User: The target is a bacterial flavodoxin.

Target sequence: MKILLIYSSKTGNTKKVAEGIYKILPEGSVLAPVEDNVNPEEFDLIIIGFWVDKGIADEKARKYMKNIKGKKIGLFGTLGAYPDSEHAKKSMRRTKEIVEYENEIVGEFLCQGKIDSKLTKNFEKLPPNHPHAMTEETRKRHEEASKHPNEDDIEKAQSVFKDLIYSL

Starting nanobody: EVQLVESGGGLVQAGGSLRLSCAASGFDVEYHAMGWYRQAPGKQRVVVASIGVSGRTKYPDSVKGRFTISRDNAKNTVYLQMNSLKPEDTAVYYCAKLLGRRKKASHWGQGTQVTVSS

Predicted starting complex, target first:
């Protein structure tokens, strides 16, 4: 089985998870960023990593996904929101919709990733009543996200994709 | 939220052409499979065109070669170009957002009437 692990990463969160997953993949598996435009036709399983941007996979990941058909797809992503939140669930659902019409989704995983410090700084400057203003709840979420992706997240991602590969 | 608004229906003579439009909001048509369906009186709704995220299109034999589905991502709009129209093509035409491997419609427009006179 030929496996491609391809990822889109802005600040390194998704890359870190991708590198962790790669360690448990069979020898001969390919790891590449989406920018390399690796041809998906040569692979049986394509594992795609993204970060969540505006409630869906980031644009570079989406553009790569458009050209894939007739494949088994694994998805993993990183986001600032808690992975069991409604935002996380909706983001993964919307991302699945990109590929599920023409492909078979065989696994998925989400974890938190550190929120860009520029974004946190900009939100701290907003008036208290602004929709994006930092609150006690959002500060806690940003602080928790700063601890991710961690070794526990990577081990969980490895477990998901190891089990997936055995079942194929 | 997701909305689909069809337009471009009307009365046309057999052999004529018509272009239907489906303006979408609440999602990007570039990244979702879309379809056109039709429903004649007393019949069930049936697919007449689909377009995948990759751009691959499918048509039933009854309209293949006469109908073309396309999309304009900048306008977030899906089209159905219908040529060589026949009285049998008379129906309410619906735009749909498609989901899943089973190609089920998750959202529908309100429909636009197409009437082909002989």
């Amino acid at each position: 089985m030929k496996i491609l692990l391809i990822y889109s990463s802005k600040t390194g969160n998704t890359k870190k998870v991708a590198e962790g997953i790669y360690k448990i993949l069979p020898e001969g598996s390919v790891l590449a960023p989406v920018e390399d435009n690796v041809n998906p036709e040569e692979f049986d399983l394509i594992i795609i990593g993204f970060w969540v941007d505006k409630g869906i996979a980031d644009e570079k990941a989406r553009k790569y996904m458009k050209n894939i058909k007739g494949k088994k797809i694994g998805l993993f992503g990183t986001l600032g929101a808690y992975p069991d939140s409604e935002h996380a669930k909706k983001s993964m659902r919307r991302t699945k919709e990109i590929v599920e019409y023409e492909n078979e989704i065989v696994g998925e995983f989400l974890c938190q990733g550190k929120i860009d410090s520029k974004l946190t700084k900009n939100f701290e400057k907003l008036p208290p009543n602004h929709p994006h203003a930092m609150t006690e709840e959002t500060r806690k979420r940003h602080e928790e996200a700063s601890k991710h992706p961690n070794e526990d997240d990577i081990e969980k991602a490895q477990s998901v994709f190891k089990d997936l590969i055995y079942s194929l | 939220e997701v909305q689909l608004v069809e337009s471009g229906g009307g009365l046309v003579q057999a052999g004529g052409s018509l272009r239907l439009s489906c303006a979408a909001s609440g999602f990007d048509v570039e990244y979702h499979a879309m379809g056109w369906y039709r429903q004649a009186p007393g019949k069930q709704r049936v697919v007449v065109a689909s377009i995948g995220v990759s751009g691959r299109t499918k048509y039933p034999d009854s309209v293949k070669g006469r109908f073309t589905i396309s999309r304009d991502n900048a306008k977030n709009t899906v089209y159905l170009q219908m040529n060589s129209l026949k009285p049998e093509d008379t129906a309410v035409y619906y735009c749909a957002k498609l989901l899943g491997r089973r190609k089920k419609a998750s959202h529908w427009g309100q429909g636009t009437q197409v009437t082909v006179s002989s």

Expert: All structures and effects described here come from a prediction model and may not reflect real binding.

User: Numbering each chain sequentially, binder His32 in CDR1 lies against target Glu97 and hydrogen-bonds to it. How does H32N fare against the starting design?

Expert: It is predicted to fare far better, and becomes the parent sequence. Asn32 only grazes Glu97, while binder Ser54 gains contact with target Lys69. A smaller residue here may let the neighbouring loops settle more comfortably.

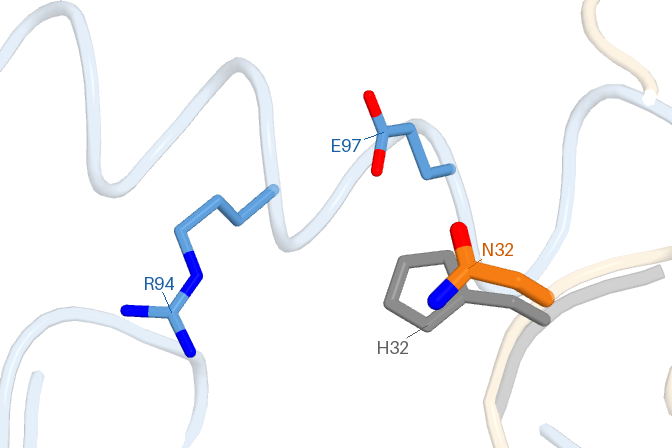
H32N near target Arg94 and Glu97, with the old side chain gray, the new one orange and target residues blue. In every panel, a dashed line is a polar contact in that particular model; only those that persist from model to model count as bonds in the text.

User: Binder Tyr31 rests on target Arg62 and Ile98. Where does Y31D stand relative to the parent sequence?

Expert: Far behind, as modelled. Asp31 cannot be placed reliably, so its contacts are unknown. Losing the ring's broad surface probably costs more than a negative charge near Arg62 could repay.

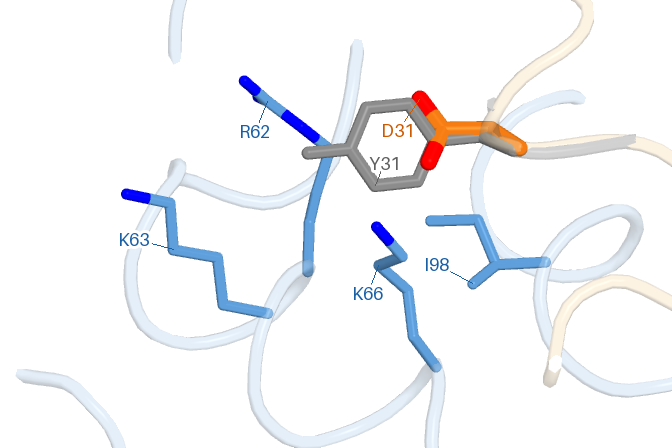
Y31D laid onto the parent's pose, with target Arg62, Lys63, Lys66 and Ile98.

User: With Y31M replacing that same ring, is binding tightened or loosened?

Expert: Greatly loosened, by the prediction, so Tyr31 stays. Met31 does reach target Arg62, Lys66 and Ile98, but a flexible chain may be a poor substitute for a flat, rigid ring.

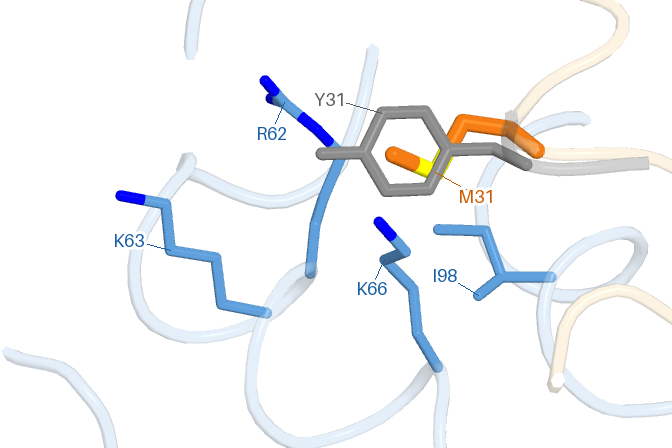
Y31M beside target Arg62, Lys63, Lys66 and Ile98.

User: Binder Gly52 in CDR2 just brushes target Tyr101 and Glu102. Would G52K hurt the grip?

Expert: Yes, it is expected to weaken binding sharply. Lys52 presses against both residues, binder Arg56 gains a salt bridge to Glu102, and binder Tyr31 hydrogen-bonds to target Arg62. However, Arg56 also approaches the target's like-charged Lys69, binder Val53 loses its backbone hydrogen bond to Glu102, and binder Glu30 and Ser54 lose packing. The added bulk probably displaces the loop.

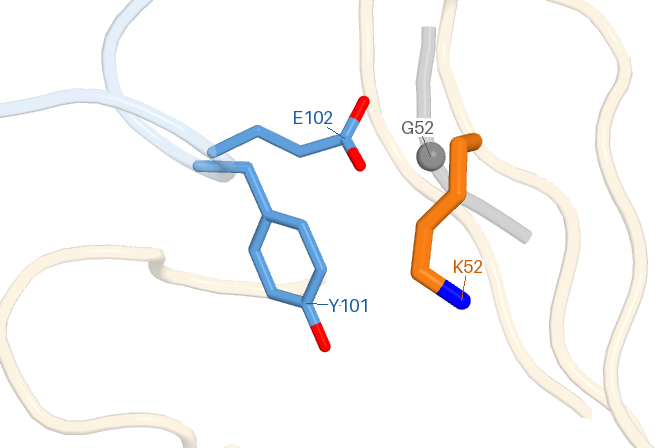
G52K beside target Tyr101 and Glu102.

User: Binder Leu99 in CDR3 has no consistent contact with the target. How does the L99Y candidate fare?

Expert: About equally in the prediction, so the parent sequence is kept. Tyr99 merely skims target Glu100, and its ring seems to find little to lean on.

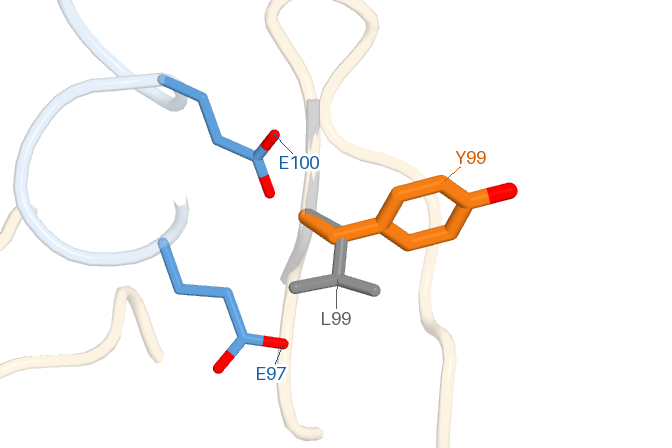
L99Y near target Glu97 and Glu100.

User: Binder Asn32 only grazes target Glu97. Where does N32R stand?

Expert: Behind the parent sequence in predicted binding, although Arg32 lies against Glu97 and forms a salt bridge with it. Histidine also engages Glu97 and also trails asparagine, which suggests that compactness matters more here than a direct bond.

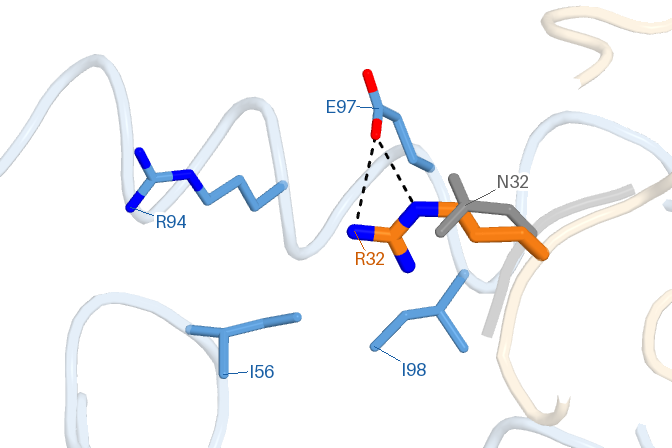
N32R with target Ile56, Arg94, Glu97 and Ile98.

User: Returning to binder Leu99, which lacks a steady partner, does L99V tighten or loosen binding?

Expert: It tightens the modelled binding, and this candidate becomes the parent sequence. Val99 lightly touches target Glu97 and Glu100, and the backbone of binder Gly100 gains a hydrogen bond to that Glu100, though binder Glu30 loses its packing against target Lys66. Valine branches close to the backbone, which may steady the loop.

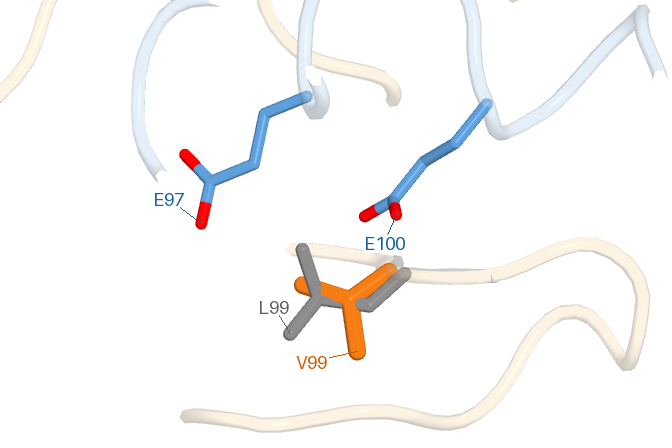
L99V near target Glu97 and Glu100.

User: Binder Glu30 still forms a salt bridge with target Lys66. Would E30G hurt the grip?

Expert: Yes, predicted binding is much weaker. Gly30 hardly reaches Lys66. The lost charge pair is the likely cause, perhaps compounded by a floppier backbone.

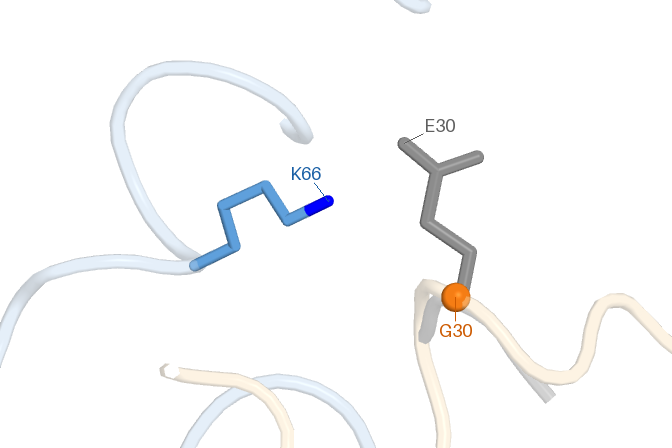
E30G beside target Lys66.

User: Binder Gly100 hydrogen-bonds through its backbone to target Glu100. How does G100K fare?

Expert: It is predicted to fare better, and the swap joins the parent sequence. Lys100 only brushes target Glu100 and Tyr101, without that hydrogen bond. Binder Glu30 regains its packing against target Lys66, while binder Arg101 loses contact with target Glu104. The contacts don't clearly explain the gain, though positive charge may suit this acidic stretch.

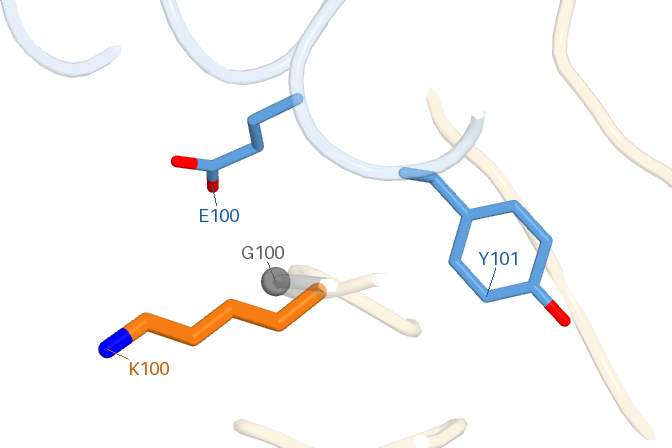
G100K near target Glu100 and Tyr101.

User: Binder Lys103 leans on target Tyr101. Where does K103G stand?

Expert: Level with the parent sequence, as computed, so the swap is not carried forward. Gly103 scarcely meets Tyr101, suggesting that the lysine's contact is dispensable.

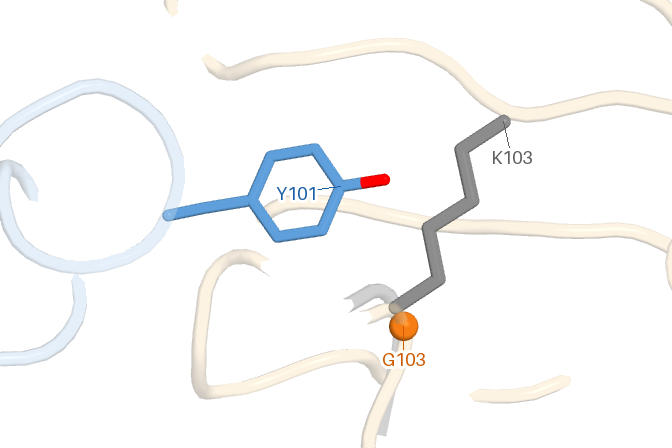
K103G beside target Tyr101.

User: In the current parent sequence, binder Val99 sits against target Glu97. With V99A, is binding tightened or loosened?

Expert: Loosened, according to the model. Ala99 gives up that contact and only skims target Glu100 and Tyr101. A lone methyl group is probably too small to fill the space.

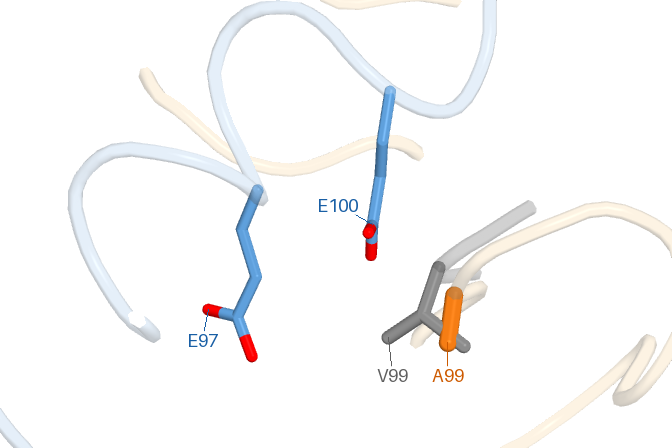
V99A near target Glu97 and Glu100.

User: Would V99D, replacing the same valine beside target Glu97, hurt the grip?

Expert: Yes, it is expected to weaken binding severely. The model finds no dependable position for Asp99. Repulsion from target Glu97 and Glu100 is a plausible reason.

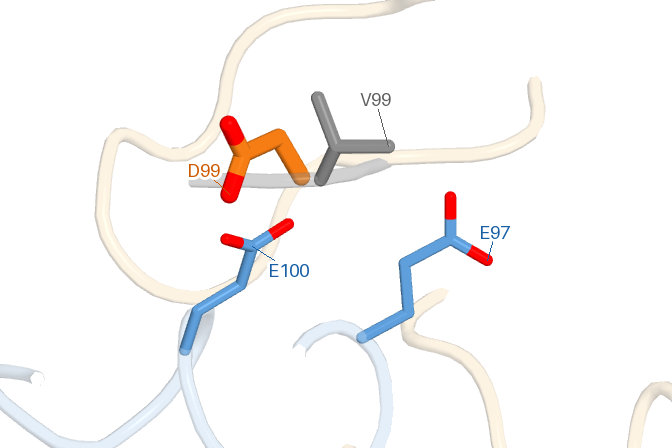
V99D laid onto the parent's pose, with target Glu97 and Glu100.

User: Binder Ser54 shares a backbone-to-backbone hydrogen bond with target Lys66, rests on target Lys69, and bonds to target Glu102 through both backbone and side chain. How does S54N fare?

Expert: Far worse, by the prediction. Asn54 makes only glancing contact with target Lys66, Asn67 and Glu102. Binder Val53 loses its bond to Glu102, binder Glu30 loses packing, and binder Arg56 nears the like-charged Lys69, although binder Tyr31 gains a hydrogen bond to target Arg62. The larger amide apparently cannot fit serine's tight network.

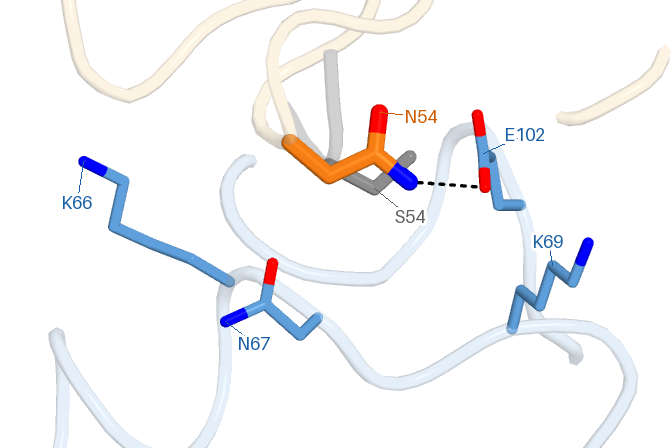
S54N with target Lys66, Asn67, Lys69 and Glu102.

User: V99L restores leucine where binder Val99 meets target Glu97. Where does this candidate stand?

Expert: Behind the parent sequence in the prediction. Leu99 also lies against Glu97, so contacts alone don't explain the difference. Valine may simply support the loop's shape better.

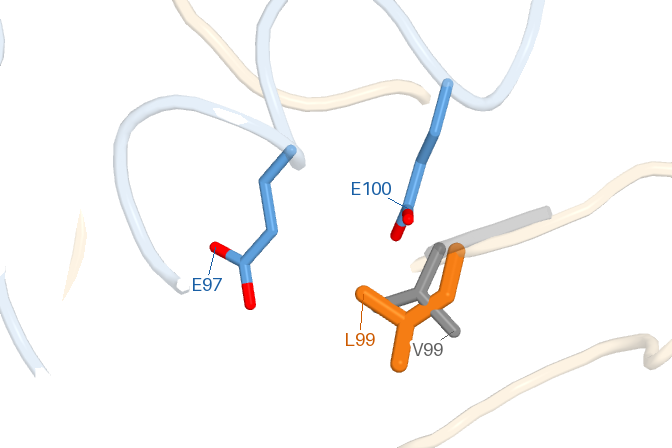
V99L near target Glu97 and Glu100.

User: Binder Leu98 nestles against target Tyr101. Would L98S hurt the grip?

Expert: Yes, modelled binding falls steeply. Ser98 keeps no lasting contact with the target, probably because a small polar side chain cannot cover the aromatic ring as leucine does.

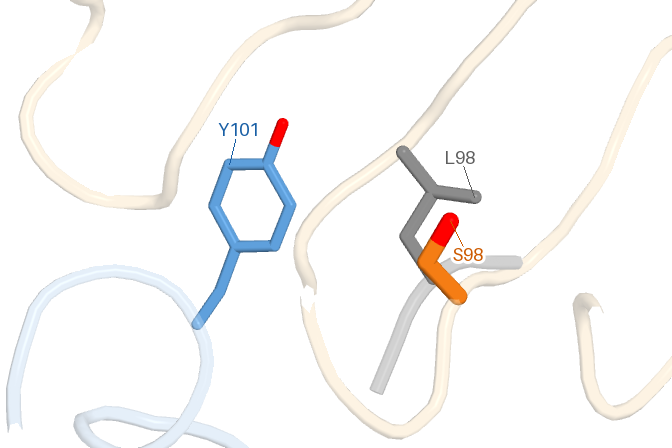
L98S beside target Tyr101.

User: Which candidate is best overall, and what does this target want from a binder?

Expert: The best carries H32N, L99V and G100K. It is predicted to bind far better than the start, with a confidently modelled interface.

Final sequence: EVQLVESGGGLVQAGGSLRLSCAASGFDVEYNAMGWYRQAPGKQRVVVASIGVSGRTKYPDSVKGRFTISRDNAKNTVYLQMNSLKPEDTAVYYCAKLVKRRKKASHWGQGTQVTVSS

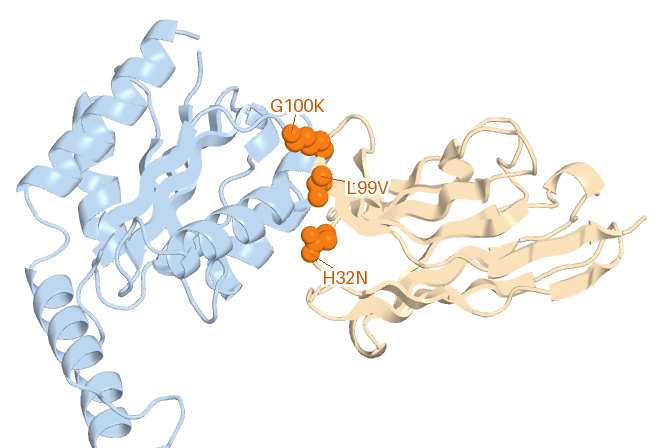
The final complex, with the target pale blue, the binder pale orange and the side chains changed from the start as orange spheres.

The predictions favor covering the target's Ile98 and Tyr101 with aromatic and nonpolar groups: binder Tyr31 and Val53 on the first, and binder Ala33 and Leu98 on the second, which also hydrogen-bonds to binder Ser50. Around them, binder Glu30 pairs with target Lys66, and binder Lys97 with target Glu97. In CDR2, they favor the small Gly52 and Ser54, which preserve the loop's hydrogen bonds to target Lys66 and Glu102.

In supporting binder positions, they favor a compact asparagine at 32, valine at 99 and lysine at 100, while the side chain at 103 seems optional. They disfavor bulk at 32, 52 or 54, aspartate at 31 or 99, and losing the acid at 30, the ring at 31 or the hydrophobic side chain at 98.